Side-chain changes in a minibinder against ribosomal protein bL21

A threonine, set between a glycine and a proline in a loop, marked one end of the binding site on the target, large ribosomal subunit protein bL21. The site continued across largely nonpolar strands to a lysine near the N terminus, and a 79-residue minibinder faced it with its third and fourth helices. All structures and effects described here came from computation, and none from experiment.

Target sequence: MKKAVITTGGKQYIVAEGDTLQVELLSEDKTVTFEPLLVIDGDKTLVGTPVVTGAKVTAKVDEQDVKTDKVVSIRYKAKKRVHKTRGHRQRKTTITISKIV

Starting binder sequence: GPLEDSPEEVALMRRVMDRVFAEHGRDRMLAALRRGDDVRAIRLILNVRARLFRKLDPRHPALARIMQEFVDAIRREAR

Here is the predicted structure of the unmutated complex.
Amino acid sequence: MKKAVITTGGKQYIVAEGDTLQVELLSEDKTVTFEPLLVIDGDKTLVGTPVVTGAKVTAKVDEQDVKTDKVVSIRYKAKKRVHKTRGHRQRKTTITISKIV
Amino acid sequence: GPLEDSPEEVALMRRVMDRVFAEHGRDRMLAALRRGDDVRAIRLILNVRARLFRKLDPRHPALARIMQEFVDAIRREAR
């Protein structure tokens, strides 16, 4: 089974075809392509310096703009009332890996 | 070009790579590959790659070739 390492948003992800993951917000709304840092394909391992030339990881964009609110506790830990405050929103993109070549 | 293939520079790169692989991954990579633990093998390769990038010029064209030779040799031994 093929696996690859991609980098996006300053983070690295080990992925295989069919994997769904959230990454830092992307501008693409349909498909996105990455140049992988490493590809494992059966007995072969291809190592990039920094990327594996000619290799490509294609992903479908499932949800381009997913807002993830930071949960903020307004009270002490002794009394837990969840009153979420929208101070620092993280915007993410959900993608599914469609192809590793 | 020809400057990237200096025999002395390539030999130095091979010695550095041999040391880094030996210290930071070779035996563990071999064990991971033999048990089919691809995720562990990937993490070990990435760790060695990061260490090599700190010690050697990542832009050197021979770096990818030599690193690939080391990984290939480990995979062959794991079979």

Each step made one change to the running best, initially the starting binder, and was compared with it.

Step 1. Ala64Leu, in helix 4, weakened predicted binding. The alanine had rested against the target's loop threonine, Thr49, whereas the leucine variant could not be placed reliably on the target. The space beside the loop may have been too tight for the longer, branched side chain.

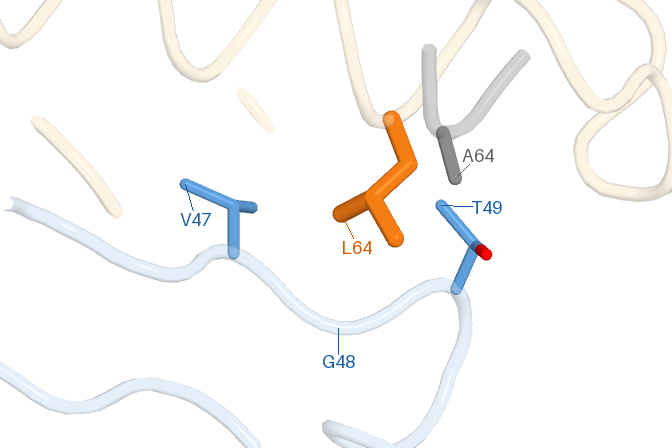
Ala64Leu near target Val47, Gly48 and Thr49, with the old side chain in gray, the new one in orange and target residues in blue. The close-ups each come from a single predicted structure, whose polar contacts are dashed; a bond that most other predictions lack is treated as absent in the text.

Step 2. With Arg49Trp, in helix 3, the design was predicted to bind more weakly. The arginine had formed hydrogen bonds to the backbone of target Gly48 and Pro50, and the variant gave no dependable model of the complex. A rigid indole probably could not reproduce the reach and multiple donor groups that suit arginine to backbone carbonyls.

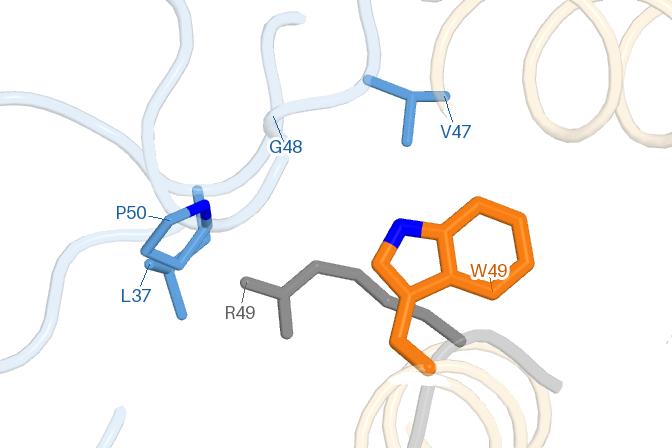
Arg49Trp with target Leu37, Val47, Gly48 and Pro50.

Step 3. Met67Leu, in helix 4, strengthened the modelled interaction and was carried forward. Both side chains lay against target Val47. Binder Ile45 now also reached that valine, while binder Ile42 lost contact with target Lys3. Leucine, similar in size to methionine but less flexible, may have fitted this nonpolar patch more snugly.

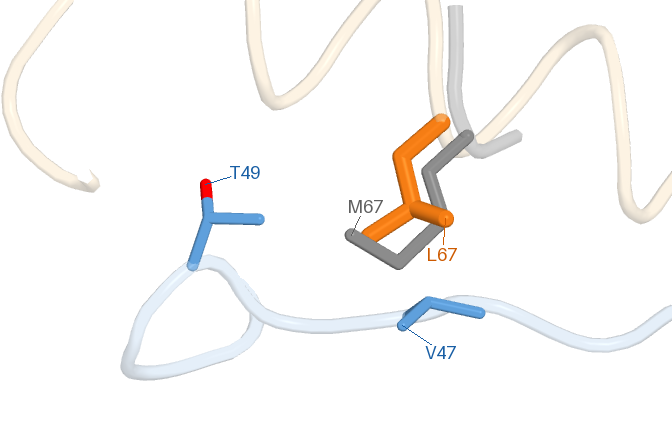
Met67Leu beside target Val47 and Thr49.

Step 4. Gln68Tyr, also in helix 4, gave weaker predicted binding. The glutamine had hydrogen-bonded to the backbone of target Thr45 and Val47 while leaning on target Leu46. With tyrosine the binding arrangement became uncertain, perhaps because the bulky ring could not present a polar group to the strand at the same distance.

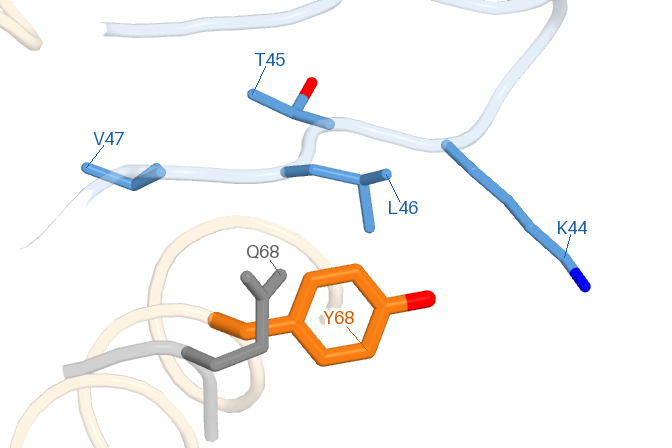
Gln68Tyr alongside target Lys44, Thr45, Leu46 and Val47.

Step 5. After Phe53Ser, in helix 3, predicted binding was much weaker. The phenyl ring had covered target Thr49 and Pro50, and no trustworthy placement emerged for the serine variant. Aromatic rings often pack well against proline, and a small polar side chain presumably left that surface uncovered.

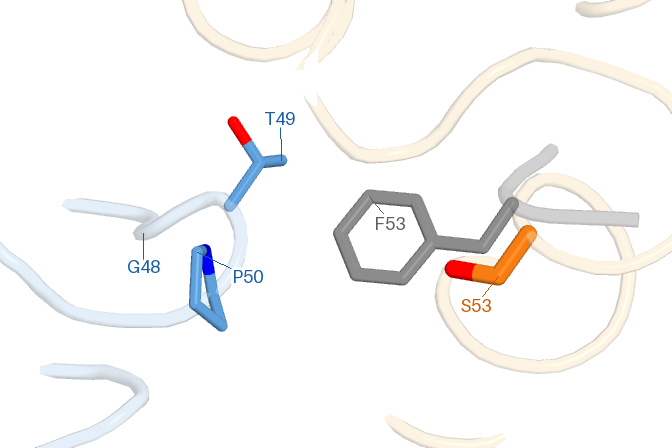
Phe53Ser at target Gly48, Thr49 and Pro50.

Step 6. Phe53Trp made the modelled interaction much weaker. Where phenylalanine had fitted against target Thr49 and Pro50, the contacts of tryptophan could not be assigned with confidence. Aromatic character alone therefore seemed insufficient, and the size and shape of the ring probably mattered too.

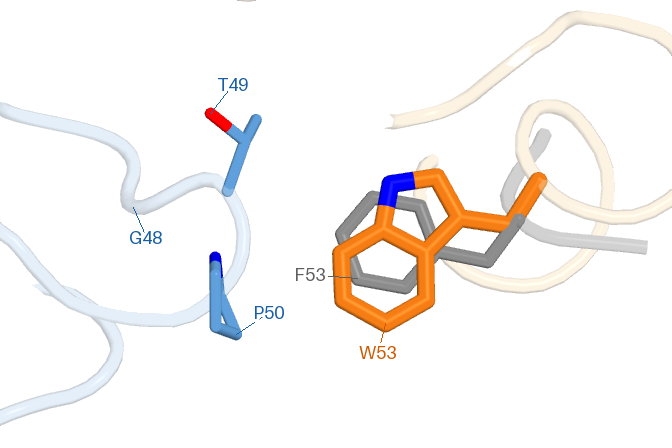
Phe53Trp with target Gly48, Thr49 and Pro50.

Step 7. The Leu63Lys variant, altered in helix 4, was predicted to bind more weakly. Leucine had made nonpolar contact with target Thr49, but the lysine design had no well-defined position on the target. A charged group may have been a poor neighbour for the threonine's methyl group.

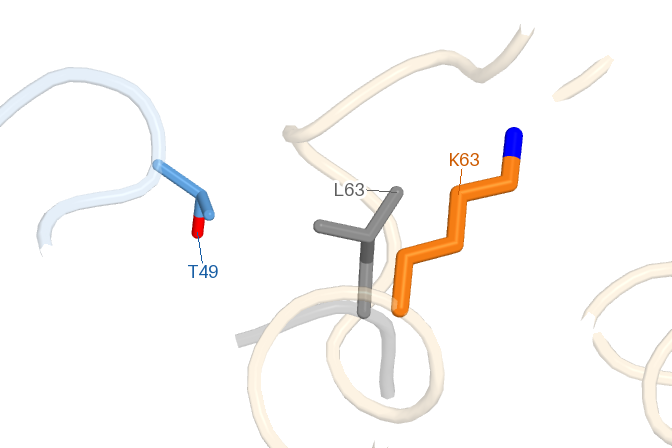
Leu63Lys next to target Thr49.

Step 8. Ala64Pro left predicted binding essentially unchanged, and alanine was retained. Proline touched target Thr49 just as alanine had. Together with step 1, this suggested that the position accepted compact side chains, even one that often strains a helix.

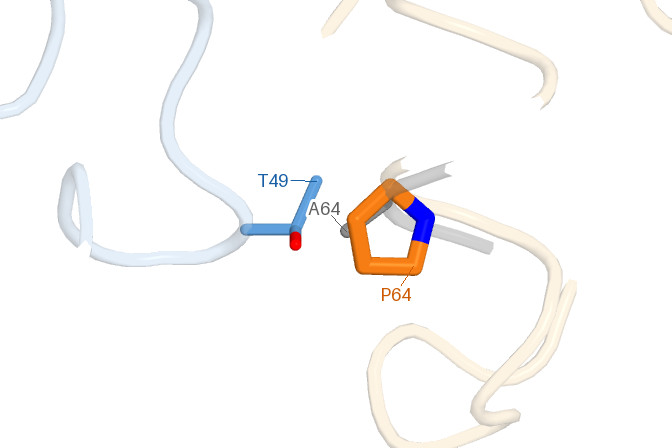
Ala64Pro beside target Thr49.

Step 9. With Leu63Glu, the modelled interaction became much weaker. The leucine that had met target Thr49 was gone, and the complex could no longer be modelled with confidence. The cost of stripping water from a carboxylate may have contributed, although the contacts did not explain why glutamate fared worse than lysine.

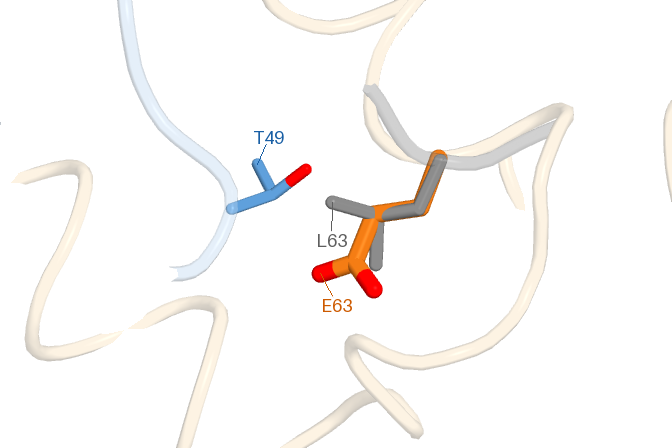
Leu63Glu near target Thr49.

Step 10. Leu63Gln weakened predicted binding. Glutamine only grazed target Thr49, against which leucine had been seated. Since a neutral amide also fell short, the difficulty at this position appeared to extend beyond charge to the loss of nonpolar surface.

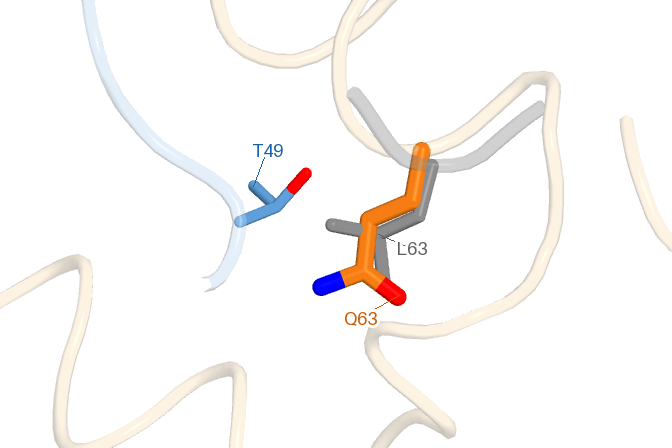
Leu63Gln with target Thr49.

Step 11. Val39Asp, in helix 3, gave a design predicted to bind more tightly, which became the running best. Valine had scarcely reached target Lys3 and Ile14, whereas aspartate formed a salt bridge with the lysine and settled against the isoleucine. Binder Ile42 also regained target Lys3 and added target Leu38. Pairing opposite charges probably secured this end of the helix.

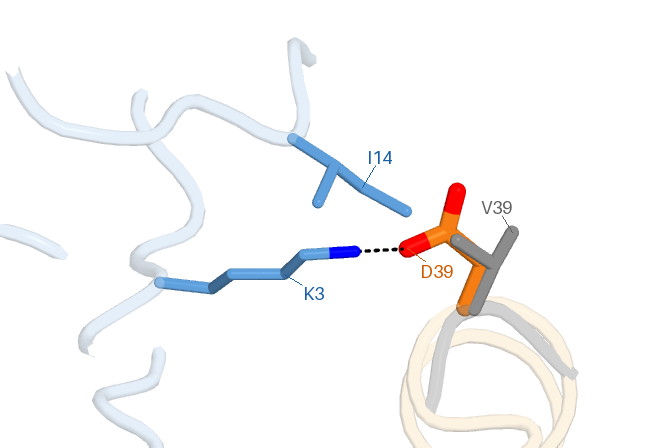
Val39Asp facing target Lys3 and Ile14.

Step 12. Leu67Val made the modelled interaction weaker, so leucine stayed. Valine still met target Val47, but binder Ile42 lost its contact with target Leu38. Being shorter and branched close to the backbone, valine may have filled the space less well, and it is generally less favorable in a helix.

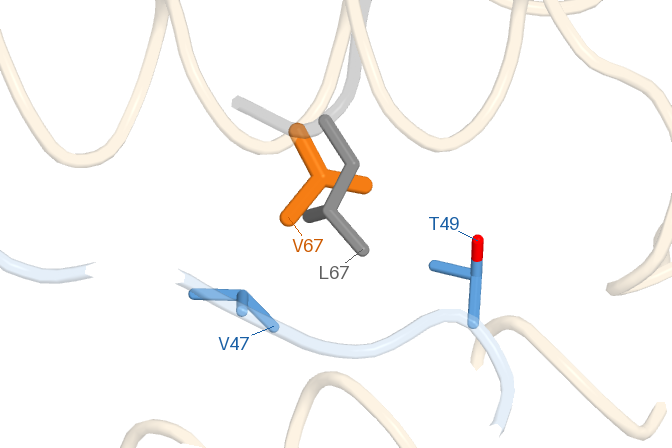
Leu67Val near target Val47 and Thr49.

Step 13. Following Gln68Leu, predicted binding was much weaker. Leucine lay along target Thr45, Leu46 and Val47 but could not make glutamine's hydrogen bonds to the backbone. Binder Ile42, Ile45 and Arg49 also lost their packing against target Leu38, Val47 and Pro50, respectively. Covering the strand's polar backbone groups without offering them a partner was probably costly.

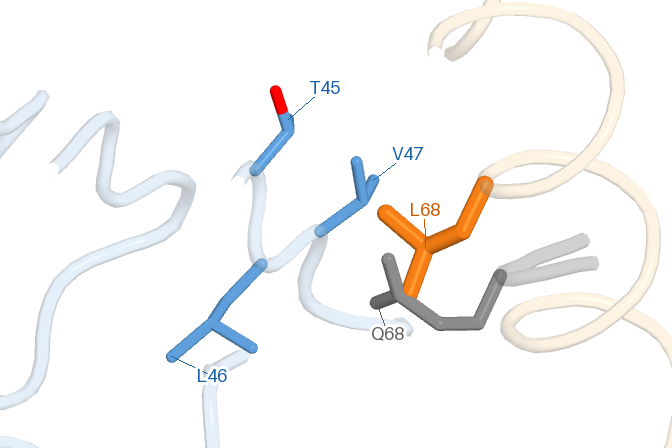
Gln68Leu alongside target Thr45, Leu46 and Val47.

Step 14. Gln68Glu strengthened predicted binding and was kept. Glutamate lay along target Thr45, Leu46 and Val47 and retained the hydrogen bond to the Val47 backbone, while binder Asp72 took over bonding to the Thr45 backbone. Binder Asp38 gained contact with target Met1, and binder Arg49 with target Val47. The packing lost elsewhere in step 13 was lost here too, which pointed to hydrogen bonding along the strand as a likely difference between the two outcomes.

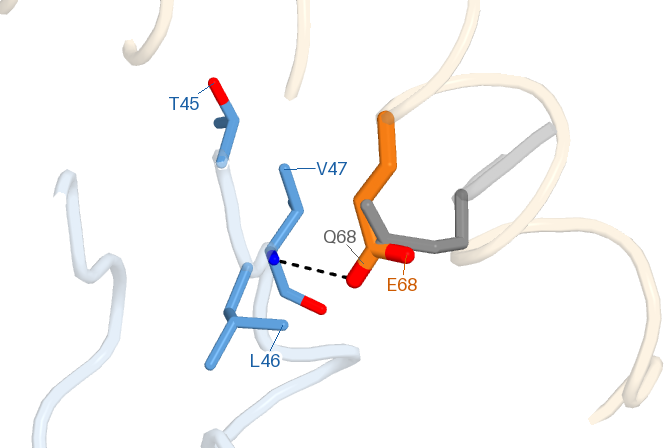
Gln68Glu with target Thr45, Leu46 and Val47.

Step 15. The Phe53Asn variant was predicted to bind more weakly. In the running best the ring rested on target Thr49, which asparagine merely brushed. The short polar amide apparently offered too little surface to stand in for phenylalanine.

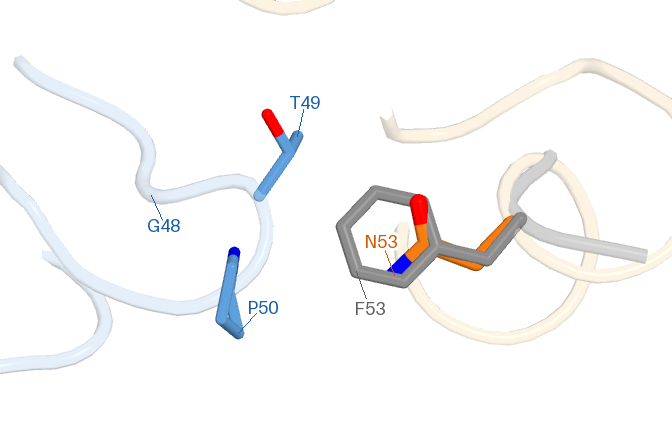
Phe53Asn near target Gly48, Thr49 and Pro50.

Step 16. Phe53Gly weakened the modelled interaction greatly. Glycine kept no consistent contact with the target. Binder Leu63 also parted from target Thr49 and binder Arg49 from target Val47, although binder Ala64 now reached that valine. Removing the ring seemed to disturb neighbouring contacts, and glycine may also have loosened the helix.

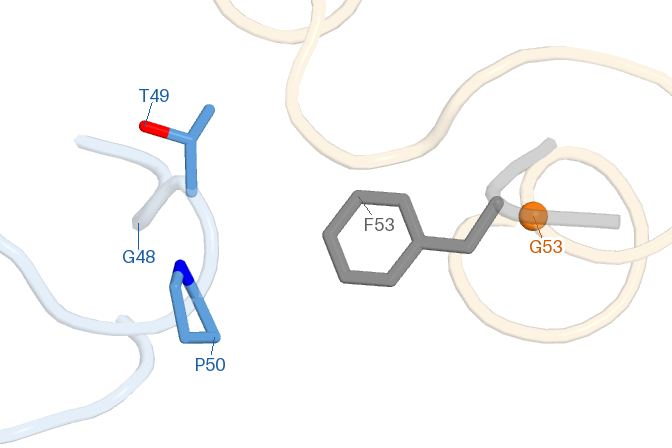
Phe53Gly beside target Gly48, Thr49 and Pro50.

Step 17. With Asp39Phe, predicted binding was weaker, and aspartate was retained. Phenylalanine maintained contact with target Ile14, but the salt bridge to target Lys3 disappeared, as did the contact between binder Asp38 and target Met1. In agreement with step 11, charge pairing appeared to be worth more here than nonpolar bulk.

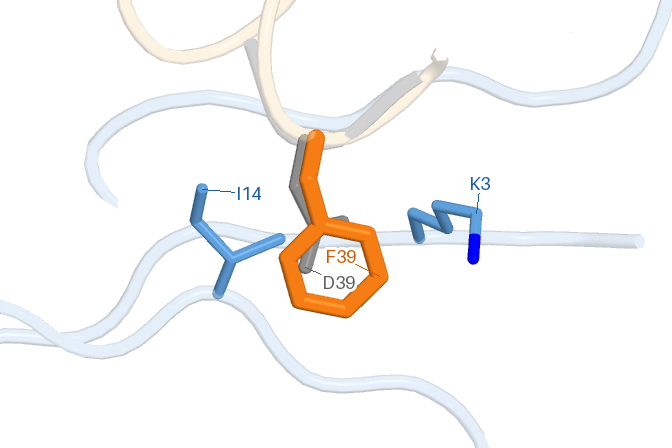
Asp39Phe with target Lys3 and Ile14.

Step 18. Leu63Phe made the modelled interaction stronger and was adopted. Like leucine, phenylalanine sat against target Thr49. In addition, Pro58 in the binder's loop now met that threonine, and binder Leu46 reached target Leu38. A broader nonpolar face may have enclosed the threonine more fully, consistent with the weaker predictions for lysine, glutamate and glutamine at this position.

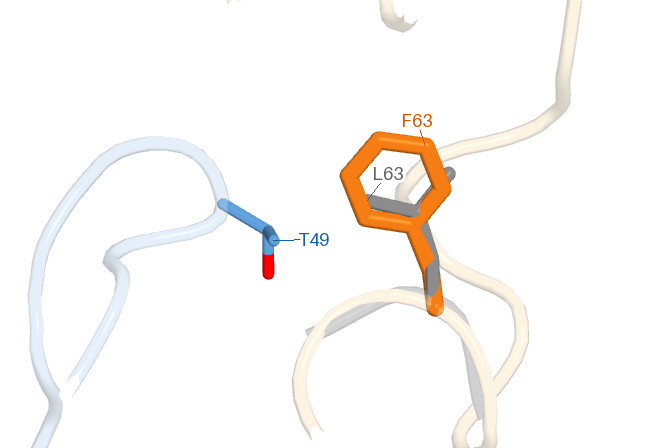
Leu63Phe next to target Thr49.

The best design overall combined Val39Asp, Leu63Phe, Met67Leu and Gln68Glu. It was predicted to bind much more tightly than the starting binder, and its interface was modelled with confidence.

Final binder sequence: GPLEDSPEEVALMRRVMDRVFAEHGRDRMLAALRRGDDDRAIRLILNVRARLFRKLDPRHPAFARILEEFVDAIRREAR

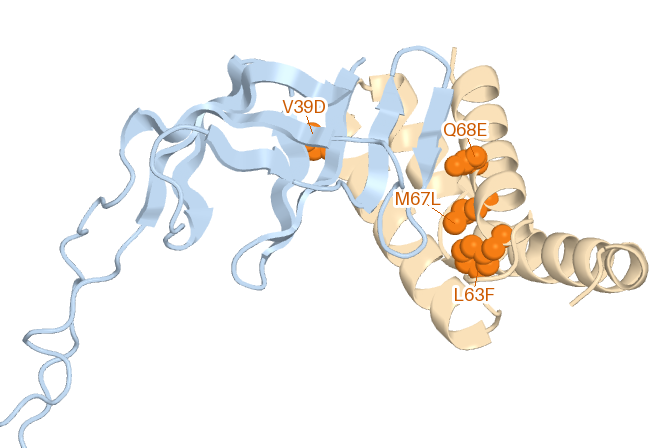
The whole final complex, with the target in pale blue, the binder in pale orange and the side chains that differ from the start as orange spheres.

Around target Thr49 and Pro50, the predictions favored closely fitted nonpolar groups: phenylalanine at binder positions 53 and 63, and a compact residue at 64. Arginine at binder position 49 supplied hydrogen bonds to the backbone of the same loop. Along the adjoining strand, they favored leucine at binder position 67 against target Val47, and at 68 a side chain able to hydrogen-bond to the backbone, with glutamate the best of those tried. Opposite target Lys3, they favored aspartate at binder position 39.

Binder Ile42, Ile45, Leu46 and Val71 provided further nonpolar contact with the strands, while binder Asp72, Arg75 and Arg79 made polar contacts in the stretch from target Gly42 to Thr45, although none of these positions was varied. In the binder, the predictions argued against charged or polar residues at 63, small residues or tryptophan at 53, tryptophan at 49, leucine at 64, valine at 67, leucine or tyrosine at 68, and nonpolar residues at 39.